Interviewer: An arginine stands out on a helical face of our target, a DUF1937 domain-containing protein from Halodesulfovibrio.

The target reads: MLNIYLTCPYTYSDKSICREQFDVAAQLASQVIASGELIFSPVLLGHPIILQHTSFPTTSYEEWALSAWEKIRHQAESLHSWADALLVVDLEGTSECTQVQLDIALFRKAEKPVRFVKPTHVQNQLVTLLEELKRSKLSRL

The starting nanobody, numbered sequentially along its chain, reads: QVQLQESGGGLVQAGGSLRLSCAASGSTVSNNVTTWYRQAPGKQREWVATMYSESRIDYASSVEGRFTLSRDNAKNTVYLQMNSLKPEDTAVYYCNLIVGYTQYWGQGTQVTVSS

Here is the predicted structure of the unmutated complex.
Amino acid sequence: MLNIYLTCPYTYSDKSICREQFDVAAQLASQVIASGELIFSPVLLGHPIILQHTSFPTTSYEEWALSAWEKIRHQAESLHSWADALLVVDLEGTSECTQVQLDIALFRKAEKPVRFVKPTHVQNQLVTLLEELKRSKLSRL
Amino acid sequence: QVQLQESGGGLVQAGGSLRLSCAASGSTVSNNVTTWYRQAPGKQREWVATMYSESRIDYASSVEGRFTLSRDNAKNTVYLQMNSLKPEDTAVYYCNLIVGYTQYWGQGTQVTVSS
């Protein structure tokens, strides 16, 4: 069983873009779960929480979302050690998202696999990719 | 407090060379990940190179073979040697250091390559 960390760009300052990013992350996470593996993603934890801004009307959305996202990313730090591999959702903006690049850098420093996945060809590529990662993990035991 | 200071930028003719420096204080470069990024006017920030260790360095395909990342642990400084410069290398170059889970950025240094 693999522990998968799924990282994805998340544009909390634009509600329509961040919803699209969340939807792609959720679709990929569902396929990881259906393959019998474990998943964590800061976007999946954070998006529903950030949407609760209407409960805090004296704080601007931008101030709320920034503060909430920073705390969610801080909480996610411990999941780097839990994870066997990093899956990067390859979307517009991934290469310039400094938080995605942080995840990549730290997984590569730890010599853990990093794999990029595009939303358009996910099902067969993801199953094959997860099988490869699982075999690689077993060979180290 | 971790601080990064880039230097070594300037104007150079195409085919020329520059060496950028990133001097760190408040933490060491030897145990941490160092990355160079660049940003041309009106464009998105672009990854250039990352040093994970002295023996594990990755380069963007656009610069591989022309740029070399190195460090001097005694001076706590990372270097980006840029050879065979092209006009498309014109950008502000930023040094990035990851300590734990925190990213630190320098102010940037301008590199301009004239044709």

How do they meet?

Designer: That arginine, R108, and neighbouring K109 meet the nanobody's CDR1 and CDR2, while CDR3 covers target L102 and L106. Every structure and outcome here is a computational prediction, not a measurement.

Interviewer: If I introduce Y52→L + I98→L into the nanobody, does predicted binding go down?

Designer: Yes, sharply. Y52 in CDR2 rests against target A105, R108 and K109, and I98 in CDR3 against target L102 and L106. With both changed, no reliable pose emerges, and either could be responsible.

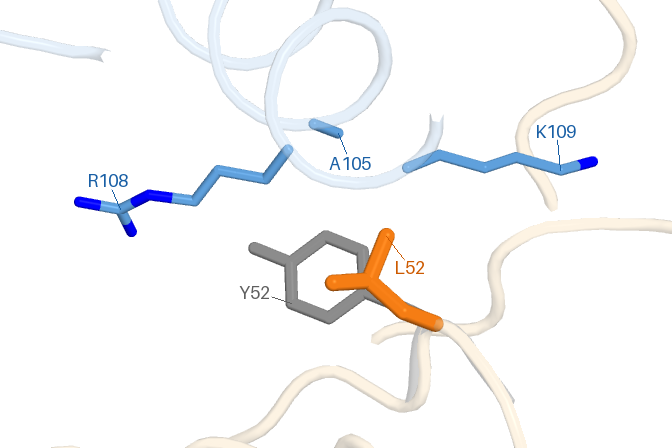
Y52→L overlaid on the earlier pose near target A105, R108 and K109, with the old side chain gray, the new orange and the target blue. The close-ups each come from a single predicted structure, whose polar contacts are dashed; the discussion ignores those that don't recur across predictions.

Interviewer: Is I98→V + G100→L a predicted improvement?

Designer: No, it's a big step backward, with no dependable pose. Valine may underfill the space by the target's leucines, or leucine may crowd CDR3 where G100 only grazes target L106.

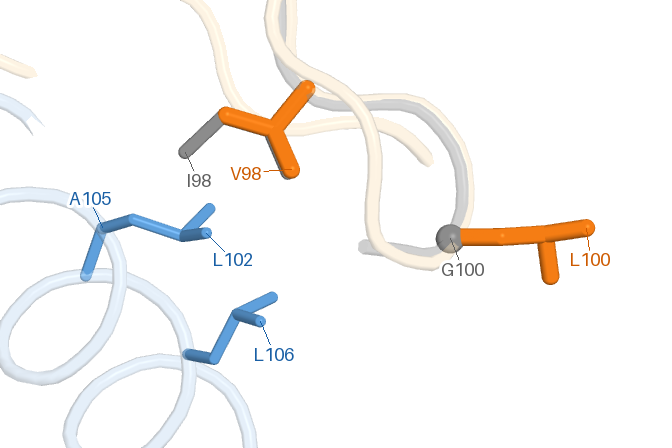
I98→V + G100→L overlaid on the earlier pose near target L102, A105 and L106.

Interviewer: Rate N31→E + Y101→F.

Designer: Beneficial, most likely, and it becomes the running best. In CDR1, E31 keeps the backbone hydrogen bond to target K109, whose charge may suit it. In CDR3, F101 gives up a hydrogen bond to target E77's backbone but still sits against target E77, H80 and L106. Neither swap can claim the gain alone.

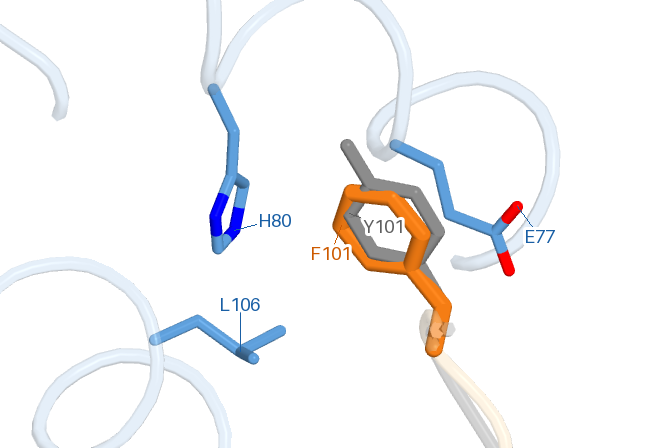
Y101→F beside target E77, H80 and L106.

Interviewer: Does N32→W + F101→N enhance predicted binding?

Designer: No, it greatly reduces it, and the pose becomes uncertain. N32 in CDR1 only brushes target K109, so tryptophan may not fit, while asparagine removes the ring covering target H80 and L106.

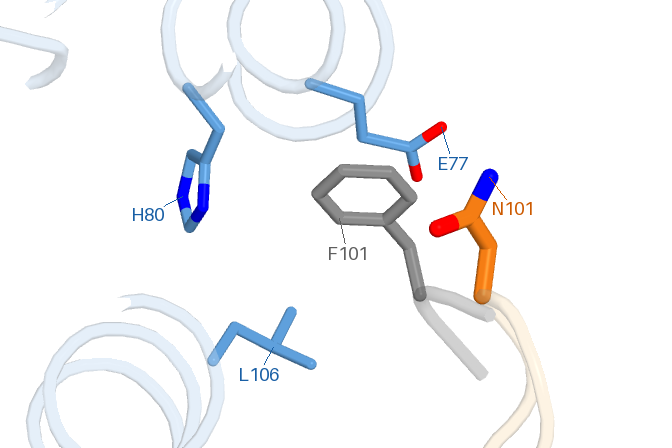
F101→N overlaid on the earlier pose near target E77, H80 and L106.

Interviewer: Comment on whether Y52→V + F101→R favours binding.

Designer: The prediction strongly disfavours it. Both aromatic contacts are replaced, and no trustworthy pose remains. Arginine might complement target E77, but it could also bring charge against the nonpolar L106.

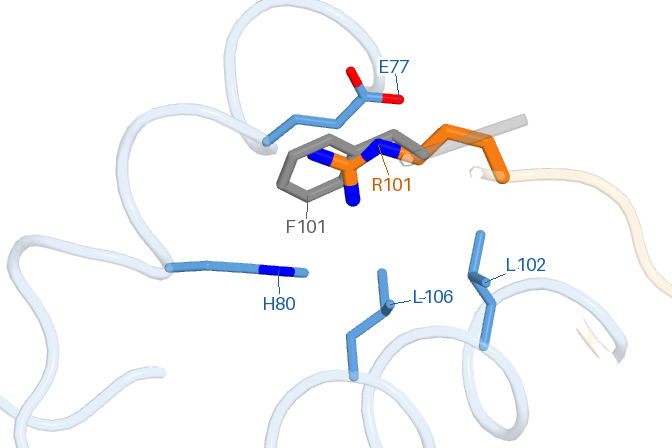
F101→R with target E77, H80, L102 and L106.

Interviewer: What would you expect Y52→M + R56→K to do to binding?

Designer: Probably weaken it greatly. Y52 lies against target A105 and R108, and R56, also in CDR2, hydrogen-bonds to R108's backbone. With both replaced by flexible chains, the model finds no convincing placement.

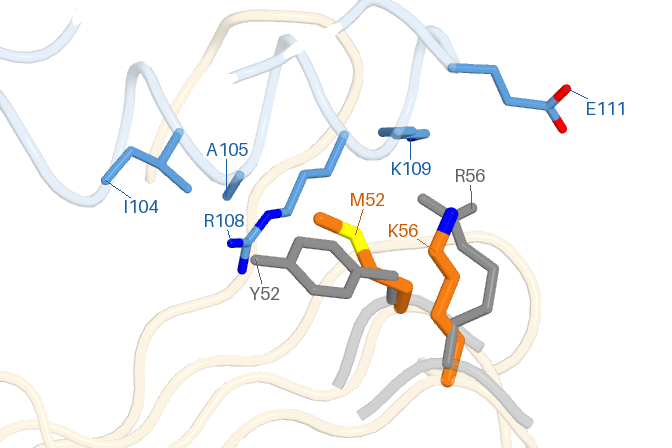
Y52→M + R56→K near target A105, R108, K109 and E111.

Interviewer: With V33→I + Y52→D, does predicted binding go down?

Designer: Yes, steeply, leaving no reliable pose. V33 in CDR1 leans on target K109, and isoleucine only enlarges it a little. Aspartate is the more drastic change, putting a short, charged group where a ring covered target A105.

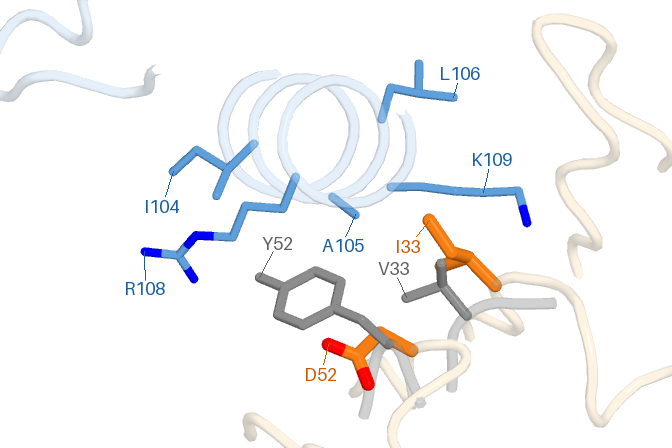
V33→I + Y52→D near target A105, L106, R108 and K109.

Interviewer: Is R56→K alone an improvement on the running best?

Designer: Yes, a predicted improvement, and we carry it forward. Lysine keeps the hydrogen bond to target R108's backbone and adds packing against that residue, which apparently outweighs the nearby like charge. This points to methionine as the trouble in Y52→M + R56→K.

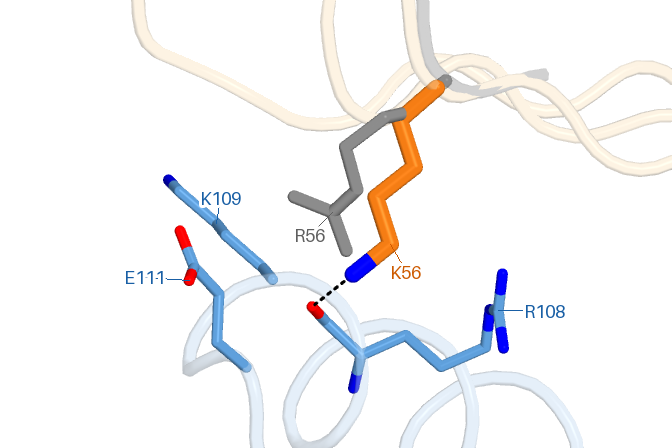
R56→K beside target R108, K109 and E111.

Interviewer: How would you rate Y52→F + F101→R?

Designer: Very harmful, most likely, with no credible pose. Phenylalanine preserves the ring facing target A105, R108 and K109, so I suspect the arginine displacing F101, though it is never tried alone.

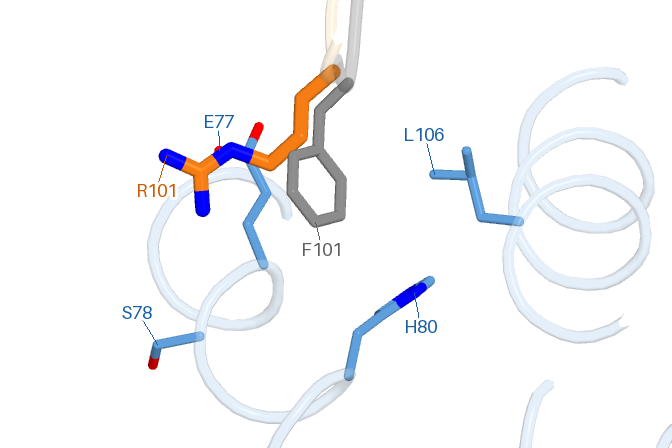
F101→R overlaid on the earlier pose near target E77, H80 and L106.

Interviewer: Does N32→D + K56→N enhance binding?

Designer: No, predicted binding falls a long way. D32 skims target K109 just as asparagine did. N56, perhaps too short, loses the hydrogen bond and packing at target R108. Framework W47 also loses its backbone hydrogen bond with target S95.

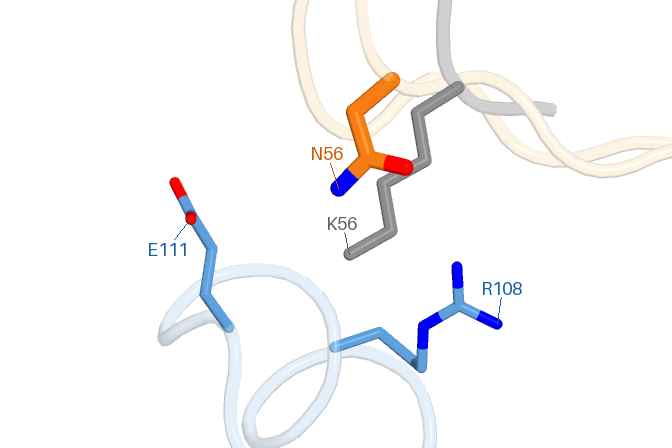
K56→N near target R108 and E111.

Interviewer: Does V33→A + D58→N favour or disfavour binding?

Designer: It heavily disfavours it in the model. A33 loses steady contact with the target. In the running best, D58 in CDR2 forms a salt bridge with target R108; neutral N58 instead hydrogen-bonds to target E92, in a different pose.

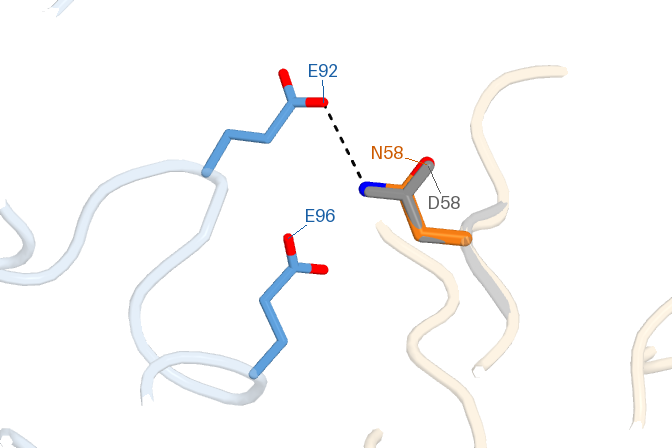
D58→N near target E92 and E96, with the old binder overlaid on the new pose.

Interviewer: What do you expect from Y52→E?

Designer: Probably much weaker binding, and no pose holds up. Target R108 and K109 look inviting for an acid, but tyrosine packs against them and A105. I infer that nonpolar contact matters more here than opposite charge.

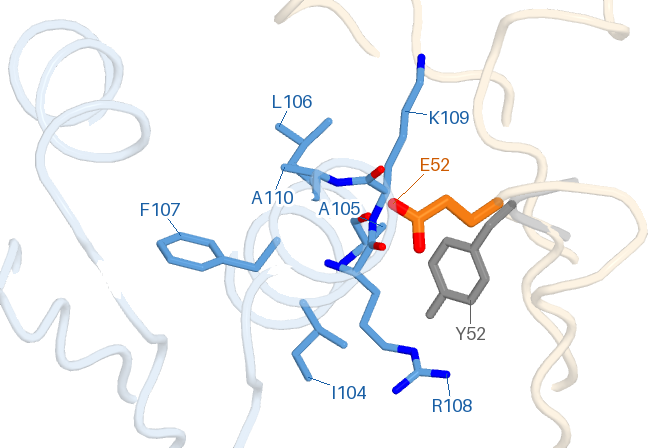
Y52→E overlaid on the earlier pose near target A105, R108 and K109.

Interviewer: If I introduce K56→H + F101→Y, does binding drop?

Designer: Yes, the predicted drop is large. Y101 regains its hydrogen bond to target E77's backbone and keeps the ring contacts, but H56 scarcely reaches target R108. Losing lysine's hold seems the likelier cost.

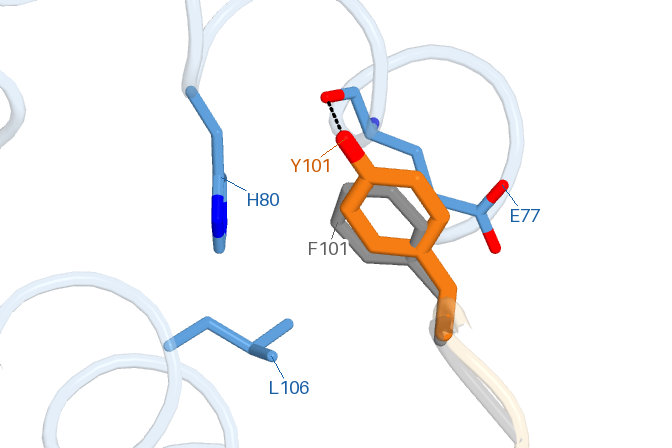
F101→Y beside target E77, H80 and L106.

Interviewer: Does K56→R + I98→A improve on the running best?

Designer: No, it's a predicted step backward. R56 now only brushes target R108, and A98 gives up most of isoleucine's contact with the target's leucines. Framework W47 gains packing on target S95, but Q103 in CDR3 loses its hydrogen bond to target T98's backbone.

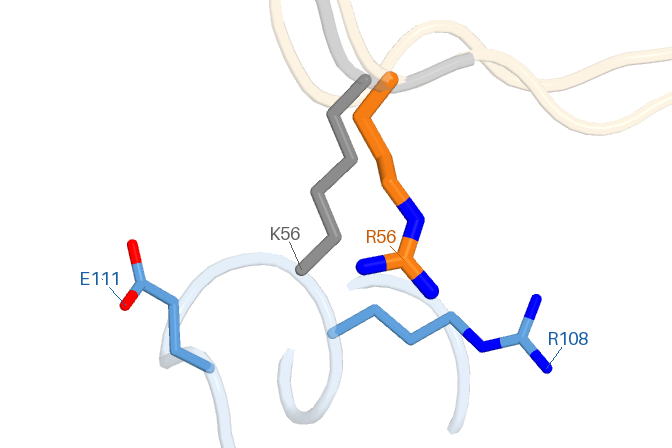
K56→R near target R108 and E111.

Interviewer: Rate N32→D + D58→Y.

Designer: Severely harmful, most likely, with an unresolved pose. N32 has little contact with target K109 to lose, whereas tyrosine cannot reproduce D58's salt bridge to target R108, a plausible cause.

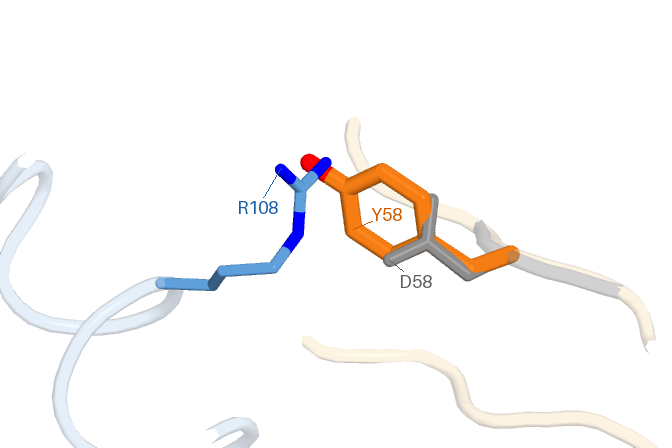
D58→Y overlaid on the earlier pose near target R108.

Interviewer: Does V33→I + Y52→I enhance binding?

Designer: Yes, it enhances predicted binding, and both swaps stay. I33 extends from target K109 to A105 and L106, while I52 leaves A105 but stays against R108 and K109. The pair may fit together, with the larger residue 33 covering what the smaller 52 vacates, though neither is tried alone.

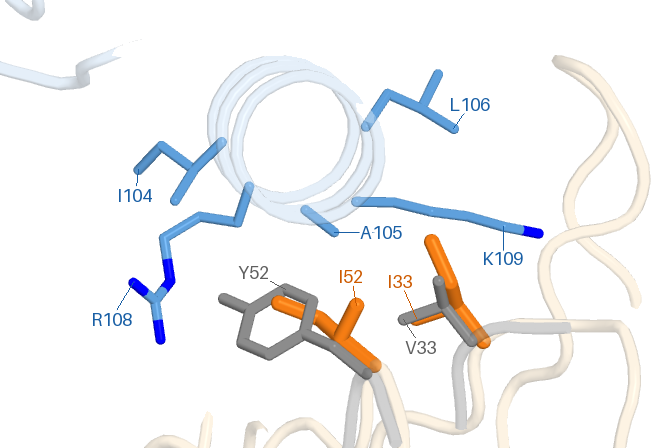
V33→I + Y52→I beside target A105, L106, R108 and K109.

Interviewer: Which design is best overall?

Designer: The one carrying N31→E + V33→I + Y52→I + R56→K + Y101→F. It has a confident modelled interface and is predicted to bind far better than the start.

Its sequence is: QVQLQESGGGLVQAGGSLRLSCAASGSTVSENITTWYRQAPGKQREWVATMISESKIDYASSVEGRFTLSRDNAKNTVYLQMNSLKPEDTAVYYCNLIVGFTQYWGQGTQVTVSS

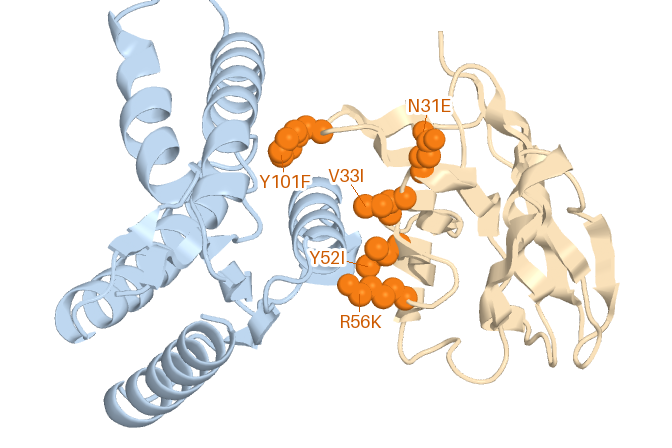
The final complex, with the target pale blue, the nanobody pale orange and changed side chains as orange spheres.

Interviewer: What does this target want from a binder?

Designer: The predictions favour nonpolar cover along its helices, edged with polar anchors. That means nanobody I33 and I52 together over target A105, L106, R108 and K109, I98 on target L102, and an aromatic ring at 101 against target E77, H80 and L106. Target R108 suits lysine at 56 and aspartate at 58, while nanobody E31 holds target K109 through a backbone hydrogen bond. The nanobody's Q103 and framework Y37, Q44, W47 and W105 cover the target from S95 to L102.

The predictions argue against an acid at 52, and even nonpolar replacements there fare poorly except in the isoleucine pair. With less certainty, because those swaps come paired, avoid shrinking 33, 56 or 98, removing the charge at 58, or losing the ring at 101.